Mutations in an antibody Fv modelled against ribosomal protein bS6

The target was small ribosomal subunit protein bS6 from Endomicrobiia: MNYESIFIISPEVPAEKIEELTTKAVKIIEDSKGTFKMSQQFGKKRFAYPINKLREGSYVYTEFSGNGETVNALESFFKFNDLIVRFLTVKIEKKKVVAKKTAKSEPQAAKTTNDKGEIK

The starting Fv, numbered sequentially along each chain, was: VH: EVQLVESGGGLIQPGGSLRLSCSASEFTISNYHMTWVRQAPGKGLEWVSIILKNGDTSYADSVKGRFSISRDDSRNTLYLQMNSLRAEDTAVYYCARVGRPSPPLSTALYLDIWGQGTMVTVSS VL: QSALTQPPSASGSPGQSVTISCTGTRSDGVVIDDLSWYQQHPGKAPKLIISEATKRPSGVPARFSGSKSGNRASLTVSGLQTEDEADYYCSSAVYSKMAFVFGTGTKVTVL

Here is the predicted structure of the unmutated complex.
């Protein structure tokens, strides 16, 4: 099954530590019978409301395949880590790859780029 | 001084129950992940259970379903409820605090403060 | 089976150095770079000696040092003193299970 996960890191965390956290998340996925596909840092974004007295955080997006144990292991890692403010993992429903759609009514976040051009 | 003191150990028959307490001094337990670690006589250390700051819990497979970790924030006290006790649960039980590293932003987890332990003996 | 393996014993004379290894496996989710070391004297509680593989907490004598290389961490006790005779354990978090694991333990004897 295919999943996407977004996790939000405290805003004071430097980029090299964000990459370290992402590397640990990838290891958890692969050690729990999952396959990592891609990740993308979206950078700092403002929250609609404060979370733990924070008004912003650094967003990381990941895609992977696996099963329920893969998701449970990843979310356990997020819960155990004090630097992770919030997270959400959802299953990607595959009906077929639909040709890309241009949304005209609202801007969309970038989908699948490494914002530094590097993968560790 | 920052301190943890366990109590509630004793001699119990197999199948019995005990509740261990761990009182914290000079820090607030709800600000830390808190854990229990045990050591059977002449053996090594074995992690037993953890309660996270947010209240989520986790258990070693050997005690899952029989032990329950909890805390009372108003009394600043950690608990371990032990049910269906077995001879292999015989050990000194330590409570311990998961520390925060001196440099900020570390992801490391380690046990910085330990109590002196309370002995649980499970025997006919 | 322990995911962290230590030698069962080590010894040295006063003034010498003793090094204790701790080796993990990738299959258990152990992260060596946040590995910690604990000292335990007979009948006493464990005490944190090294955190994050190499960092010495305040109040721990400078003769204790930690290092790491790949899948292996080491604790070195230099200038060995009689009070260093104790059991030593490494430990790490298992993030995927919100758990800790301890090494098999090493008894250090001062000759």
């Amino acid at each position: 099954m295919n999943y996407e996960s977004i996790f939000i890191i405290s805003p004071e965390v430097p980029a090299e530590k964000i990459e370290e956290l992402t590397t640990k998340a990838v290891k958890i996925i692969e050690d729990s019978k999952g396959t990592f596909k891609m990740s993308q840092q979206f950078g700092k974004k403002r929250f609609a409301y404060p979370i733990n007295k924070l008004r912003e955080g650094s967003y990381v997006y990941t895609e992977f395949s696996g099963n329920g144990e893969t998701v449970n292991a990843l979310e356990s890692f997020f819960k155990f880590n004090d630097l992770i403010v919030r997270f959400l993992t959802v299953k990607i429903e595959k009906k077929k790859v639909v040709a890309k759609k241009t949304a005209k009514s609202e801007p969309q976040a970038a989908k699948t780029t490494n914002d530094k051009g590097e993968i560790k | 001084e920052v301190q943890l003191v366990e109590s509630g150990g004793g001699l119990i028959q197999p199948g019995g129950s005990l509740r261990l307490s761990c009182s914290a001094s000079e820090f607030t337990i709800s600000n830390y992940h808190m854990t229990w670690v045990r050591q059977a006589p002449g053996k090594g250390l074995e992690w037993v259970s953890i309660i996270l700051k947010n209240g989520d819990t986790s258990y070693a497979d050997s005690v899952k379903g029989r032990f329950s970790i909890s805390r009372d924030d108003s009394r600043n006290t950690l608990y371990l409820q032990m049910n269906s006790l077995r001879a292999e649960d015989t050990a000194v039980y330590y409570c311990a605090r998961v520390g925060r590293p001196s440099p900020p932003l570390s992801t490391a987890l380690y046990l910085d403060i330990w109590g002196q332990g309370t002995m649980v003996t499970v025997s006919s | 089976q322990s995911a962290l393996t230590q030698p069962p014993s080590a010894s040295g004379s006063p003034g010498q150095s003793v090094t204790i290894s701790c080796t993990g496996t990738r299959s258990d989710g152990v992260v060596i770079d946040d590995l910690s070391w604990y000292q335990q004297h007979p009948g006493k509680a464990p005490k944190l000696i090294i955190s994050e593989a190499t960092k010495r907490p305040s109040g721990v004598p400078a003769r204790f040092s930690g290092s790491k290389s790949g899948n292996r961490a080491s604790l070195t006790v230099s200038g060995l003193q009689t009070e260093d005779e104790a059991d030593y354990y490494c430990s790490s978090a298992v993030y995927s299970k919100m758990a800790f694991v301890f090494g098999t333990g090493t008894k250090v004897t001062v000759l």

Every structure and outcome described here was predicted by computation, and none rests on a binding measurement.

The first mutant combined H to R at heavy position 33 with F to W at light position 100, and was computed to be unfavorable. Both original rings had rested against target F80, whereas the mutant could not be placed reliably on the target. Larger side chains may have crowded F80, although neither mutation was tested alone.

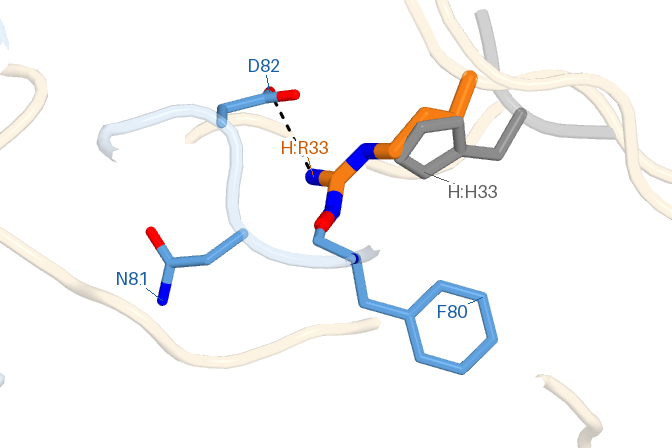
Heavy H to R at position 33 near target F80, N81 and D82, with the old side chain in gray, the new one in orange and target residues in blue. Only one of the repeated predictions is pictured each time, with dashes for its possible hydrogen bonds; the text follows the consensus of the predictions, so the two can differ.

Changing Y to V at light position 95 together with M to Q at light position 98 was expected to hurt. In CDR-L3, Y95 had lain against target F77 and F80, with a main-chain hydrogen bond to F77, while M98 touched target S76, K79 and F80. No dependable binding mode emerged, perhaps because the pair removed nonpolar surface from around the two phenylalanines.

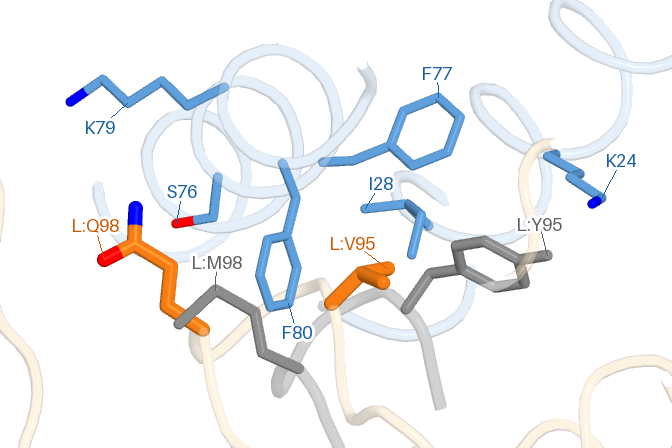
Light Y to V at position 95 and M to Q at position 98, with target S76, F77, K79 and F80.

Mutation of S to A at heavy position 106 was computed to be roughly neutral. Both residues only grazed target L83 from CDR-H3, suggesting that the hydroxyl contributed little. The starting Fv remained the working design.

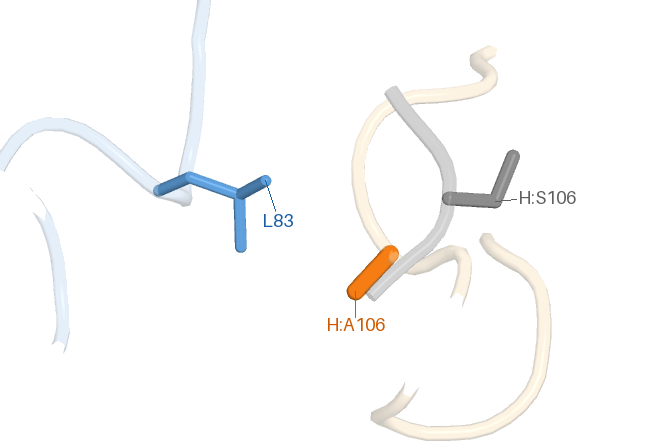
Heavy S to A at position 106, beside target L83.

On its own, Y to R at light position 95 was computed to be unfavorable, and the placement of the Fv became uncertain. Arginine could in principle keep the main-chain bond to target F77, so the likelier problem was a flexible, charged side chain where a ring had met F77 and F80.

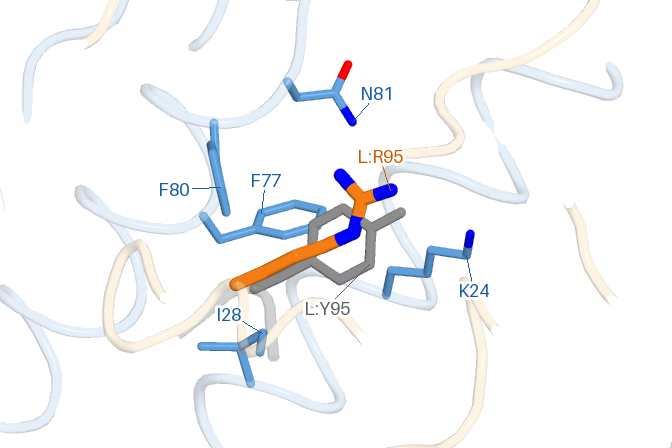
Light Y to R at position 95, with target K24, F77 and F80.

Replacing V with I at light position 94 was expected to make little difference. Either side chain only brushed target F80, and although heavy R100 gained a contact with target D82, the mutation was not kept.

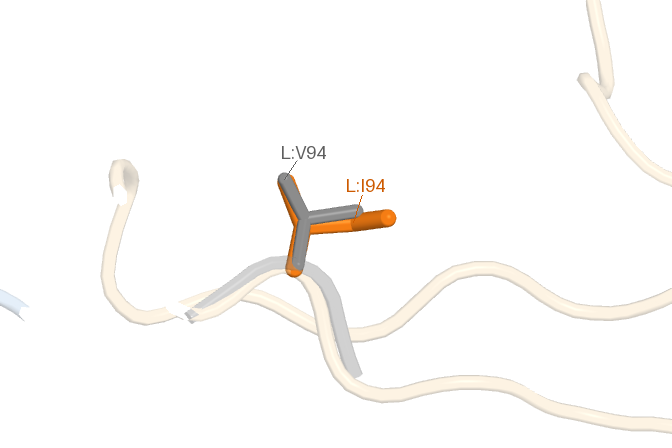
Light V to I at position 94, with no target residue near enough to be drawn.

The mutation of T to G at heavy position 107 was computed to be favorable, giving a new working design. Threonine had contacted target L21 and hydrogen-bonded to target K24, whereas glycine merely skimmed target L83. The neighboring heavy S106, however, gained a backbone hydrogen bond to target K17. Glycine may have let CDR-H3 settle differently, since the contacts lost at position 107 could not themselves explain a gain.

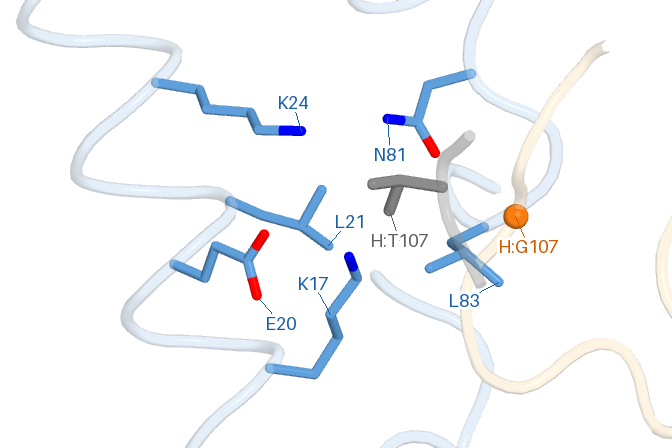
Heavy T to G at position 107, with target K17, L21, K24 and L83.

At light position 96, S to T was expected to hurt. Threonine kept the serine's contact with target A73 and its backbone hydrogen bond to target S76, and also reached target I28. The contacts gave no clear reason for the setback, though the added methyl may have fitted poorly between these helical residues.

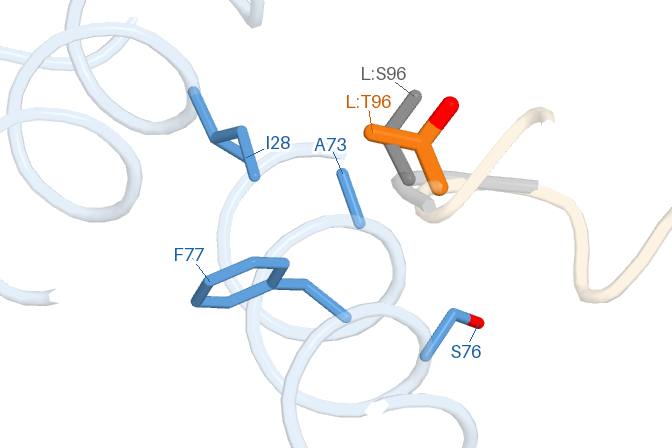
Light S to T at position 96, with target I28, A73 and S76.

A change of S to M at the same light position was computed to be strongly unfavorable. Methionine made the same contacts as threonine. Elsewhere, heavy R100 came against target D82, and heavy S106 lost its bond to target K17. Taken together, the two mutants suggested that position 96 had little room for anything larger than serine.

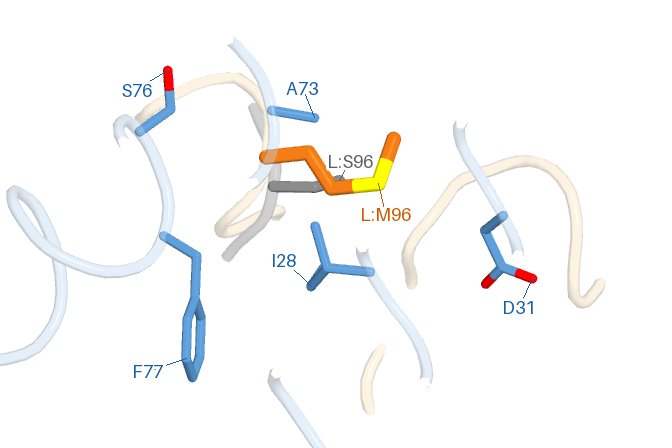
Light S to M at position 96, with target I28, D31, A73 and S76.

Pairing Y to D at light position 95 with S to W at light position 96 was expected to hurt greatly. The tyrosine had covered target F77, F80 and N81, and the serine had sat by target A73 and S76, but the mutant yielded no trustworthy complex. A charge beside the phenylalanines and a bulky ring in the serine's place were both plausible causes.

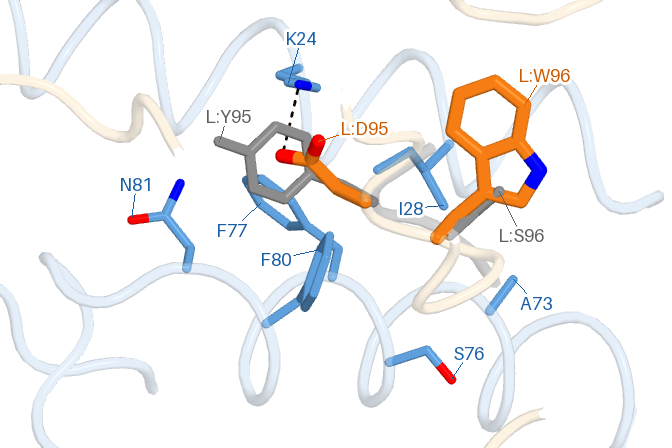
Light Y to D at position 95 and S to W at position 96, with target A73, S76, F77, F80 and N81.

For S to N at heavy position 106, the computed effect was unfavorable. Asparagine retained the backbone hydrogen bond to target K17 and added another to the same lysine, so the contacts did not account for the result. Bonds to an exposed lysine compete with water and may be worth little.

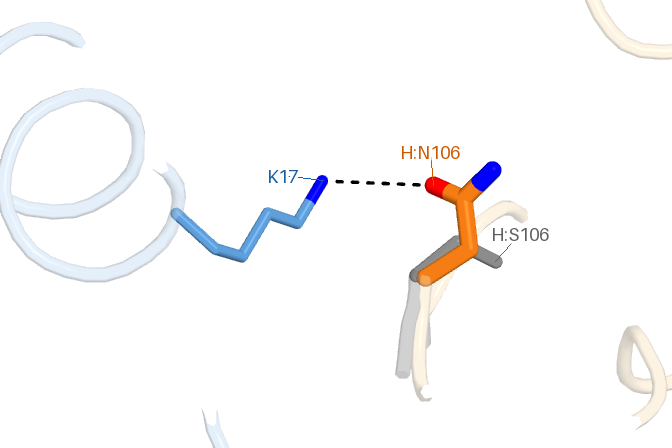
Heavy S to N at position 106, beside target K17.

Exchanging L for Y at heavy position 109 was expected to help. Leucine had touched only target F80, while tyrosine also reached target N81 and hydrogen-bonded to the backbone of target D82. Around D82, heavy K53 gained a contact and heavy R100 a salt bridge, while heavy H33 lost a hydrogen bond. The bond from heavy S106 to target K17 and a salt bridge from light D33 to target K24 also disappeared. A ring with a polar tip apparently suited this junction of aromatic surface and loop backbone well enough to outweigh the losses. Y109 joined G107 in the working design.

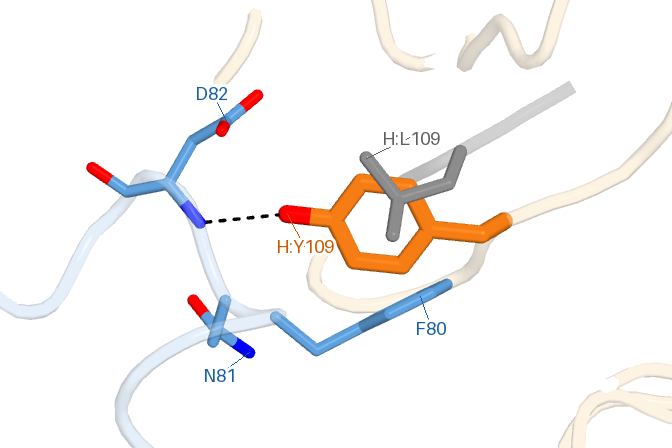
Heavy L to Y at position 109, with target F80, N81 and D82.

The combination of L to Q at heavy position 52 and Y to F at heavy position 109 was computed to be highly unfavorable, and left the binding mode unresolved. Glutamine put a polar group where L52 of CDR-H2 had lain against target K79 and F80, and phenylalanine lacked the hydroxyl suited to bonding with the target D82 backbone. Either or both could have been responsible.

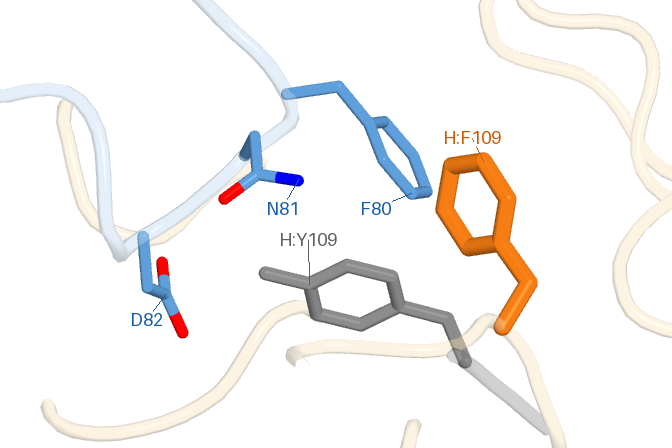
Heavy Y to F at position 109, laid onto the earlier design's pose, with target F80, N81 and D82.

With S to Q at heavy position 106 and F to Q at light position 100, the mutant was expected to suffer badly. The Fv shifted on the target. Heavy Q106 met target F80 and D82, where serine had only skirted target K17 and L83, and light Q100 made no lasting contact in place of the ring against F80. Heavy I50 left F80 as heavy V98 arrived, heavy K53 lost its packing on D82, and heavy L105 traded target E12 for L83. Removing a ring from beside F80 may have loosened the arrangement, but the two effects were not separated.

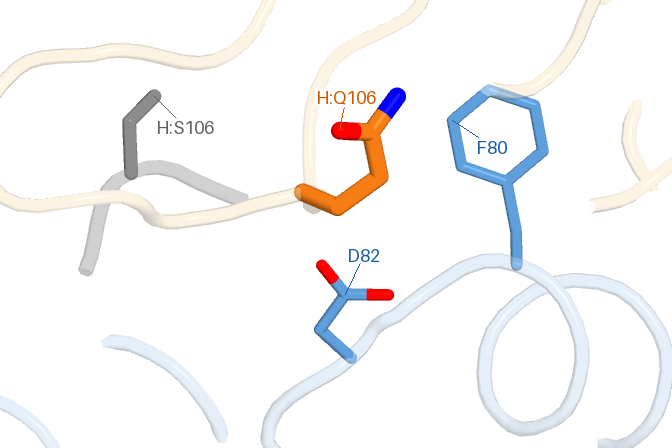
Heavy S to Q at position 106, with the old binder laid onto the new pose, beside target F80 and D82.

Introducing L to P at heavy position 105 with G to K at heavy position 107 was computed to be very unfavorable. Proline touched target L83 but gave up the leucine's contacts with target E12 and V13. Lysine formed a salt bridge with target E20 and a backbone hydrogen bond to target K24, where glycine had made only glancing contact. These gains did not rescue the pair, possibly because both mutations restricted the shape of CDR-H3.

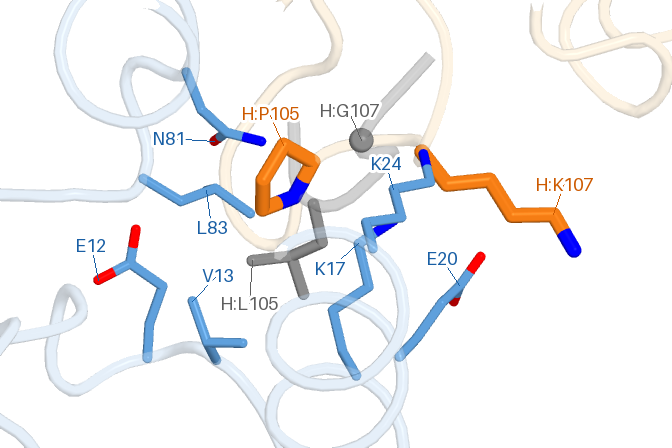
Heavy L to P at position 105 and G to K at position 107, with target E12, V13, E20, K24 and L83.

Together, N to T at heavy position 54 and G to T at heavy position 107 were expected to help, and both were kept. Position 54 stayed peripheral, exchanging a faint contact with target K79 for one with target K120. The restored T107 hydrogen-bonded to target E20 and K24, made a backbone bond to K24 and lay against target L21, while light Y95 also reached K24. Since removing this threonine had earlier been favorable, its value may have depended on Y109 or T54, and the gain could not be assigned to either new mutation alone.

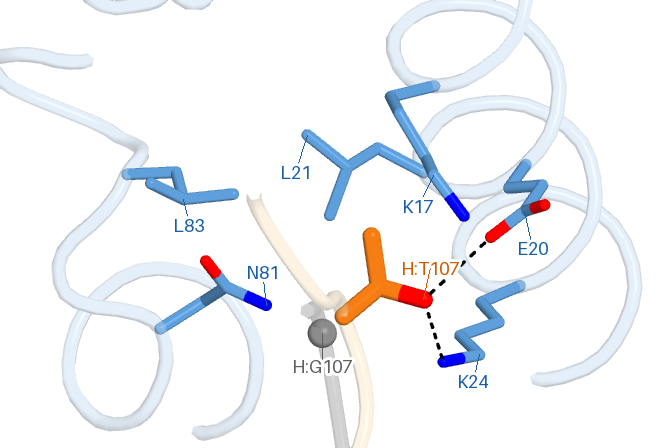
Heavy G to T at position 107, with target E20, L21 and K24.

This mutant was the best design overall, computed to be far more favorable than the start and with a confidently modelled interface. It differed from the start only by N to T at heavy position 54 and L to Y at heavy position 109.

Its sequence was: VH: EVQLVESGGGLIQPGGSLRLSCSASEFTISNYHMTWVRQAPGKGLEWVSIILKTGDTSYADSVKGRFSISRDDSRNTLYLQMNSLRAEDTAVYYCARVGRPSPPLSTAYYLDIWGQGTMVTVSS VL: QSALTQPPSASGSPGQSVTISCTGTRSDGVVIDDLSWYQQHPGKAPKLIISEATKRPSGVPARFSGSKSGNRASLTVSGLQTEDEADYYCSSAVYSKMAFVFGTGTKVTVL

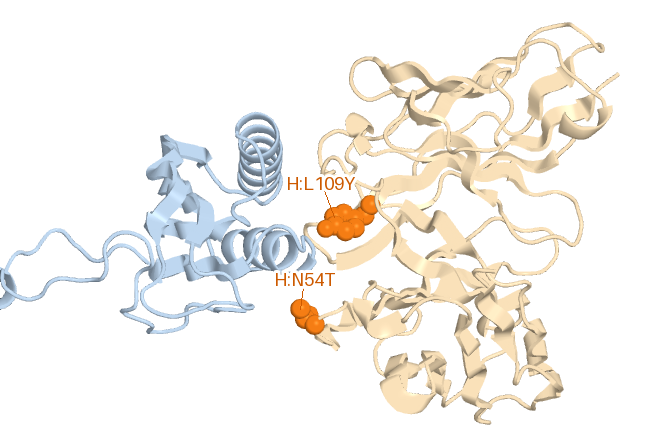
The final complex, with the target in pale blue, the binder in pale orange and side chains differing from the start as orange spheres.

The predictions favored a largely aromatic and nonpolar enclosure for target F80, formed by heavy H33, I50, L52 and Y109 and light Y95, M98 and F100. Single mutations supported tyrosine at light position 95, against target F77, and at heavy position 109, reaching the target D82 backbone. Evidence for the other members came from paired mutations or contacts alone. Salt bridges flanked this core, from heavy K53 and R100 to target D82 and from light D34 to target K24, and heavy L105 covered target E12, V13 and L83.

Small side chains were favored at light position 96, where serine fared best, and at heavy position 106, where serine or alanine served. Heavy position 107 suited glycine or threonine, apparently according to context. The predictions argued against adding charged or amide side chains around target F77 and F80, enlarging light position 96, and assuming that an extra hydrogen bond or salt bridge at the edge would improve a design.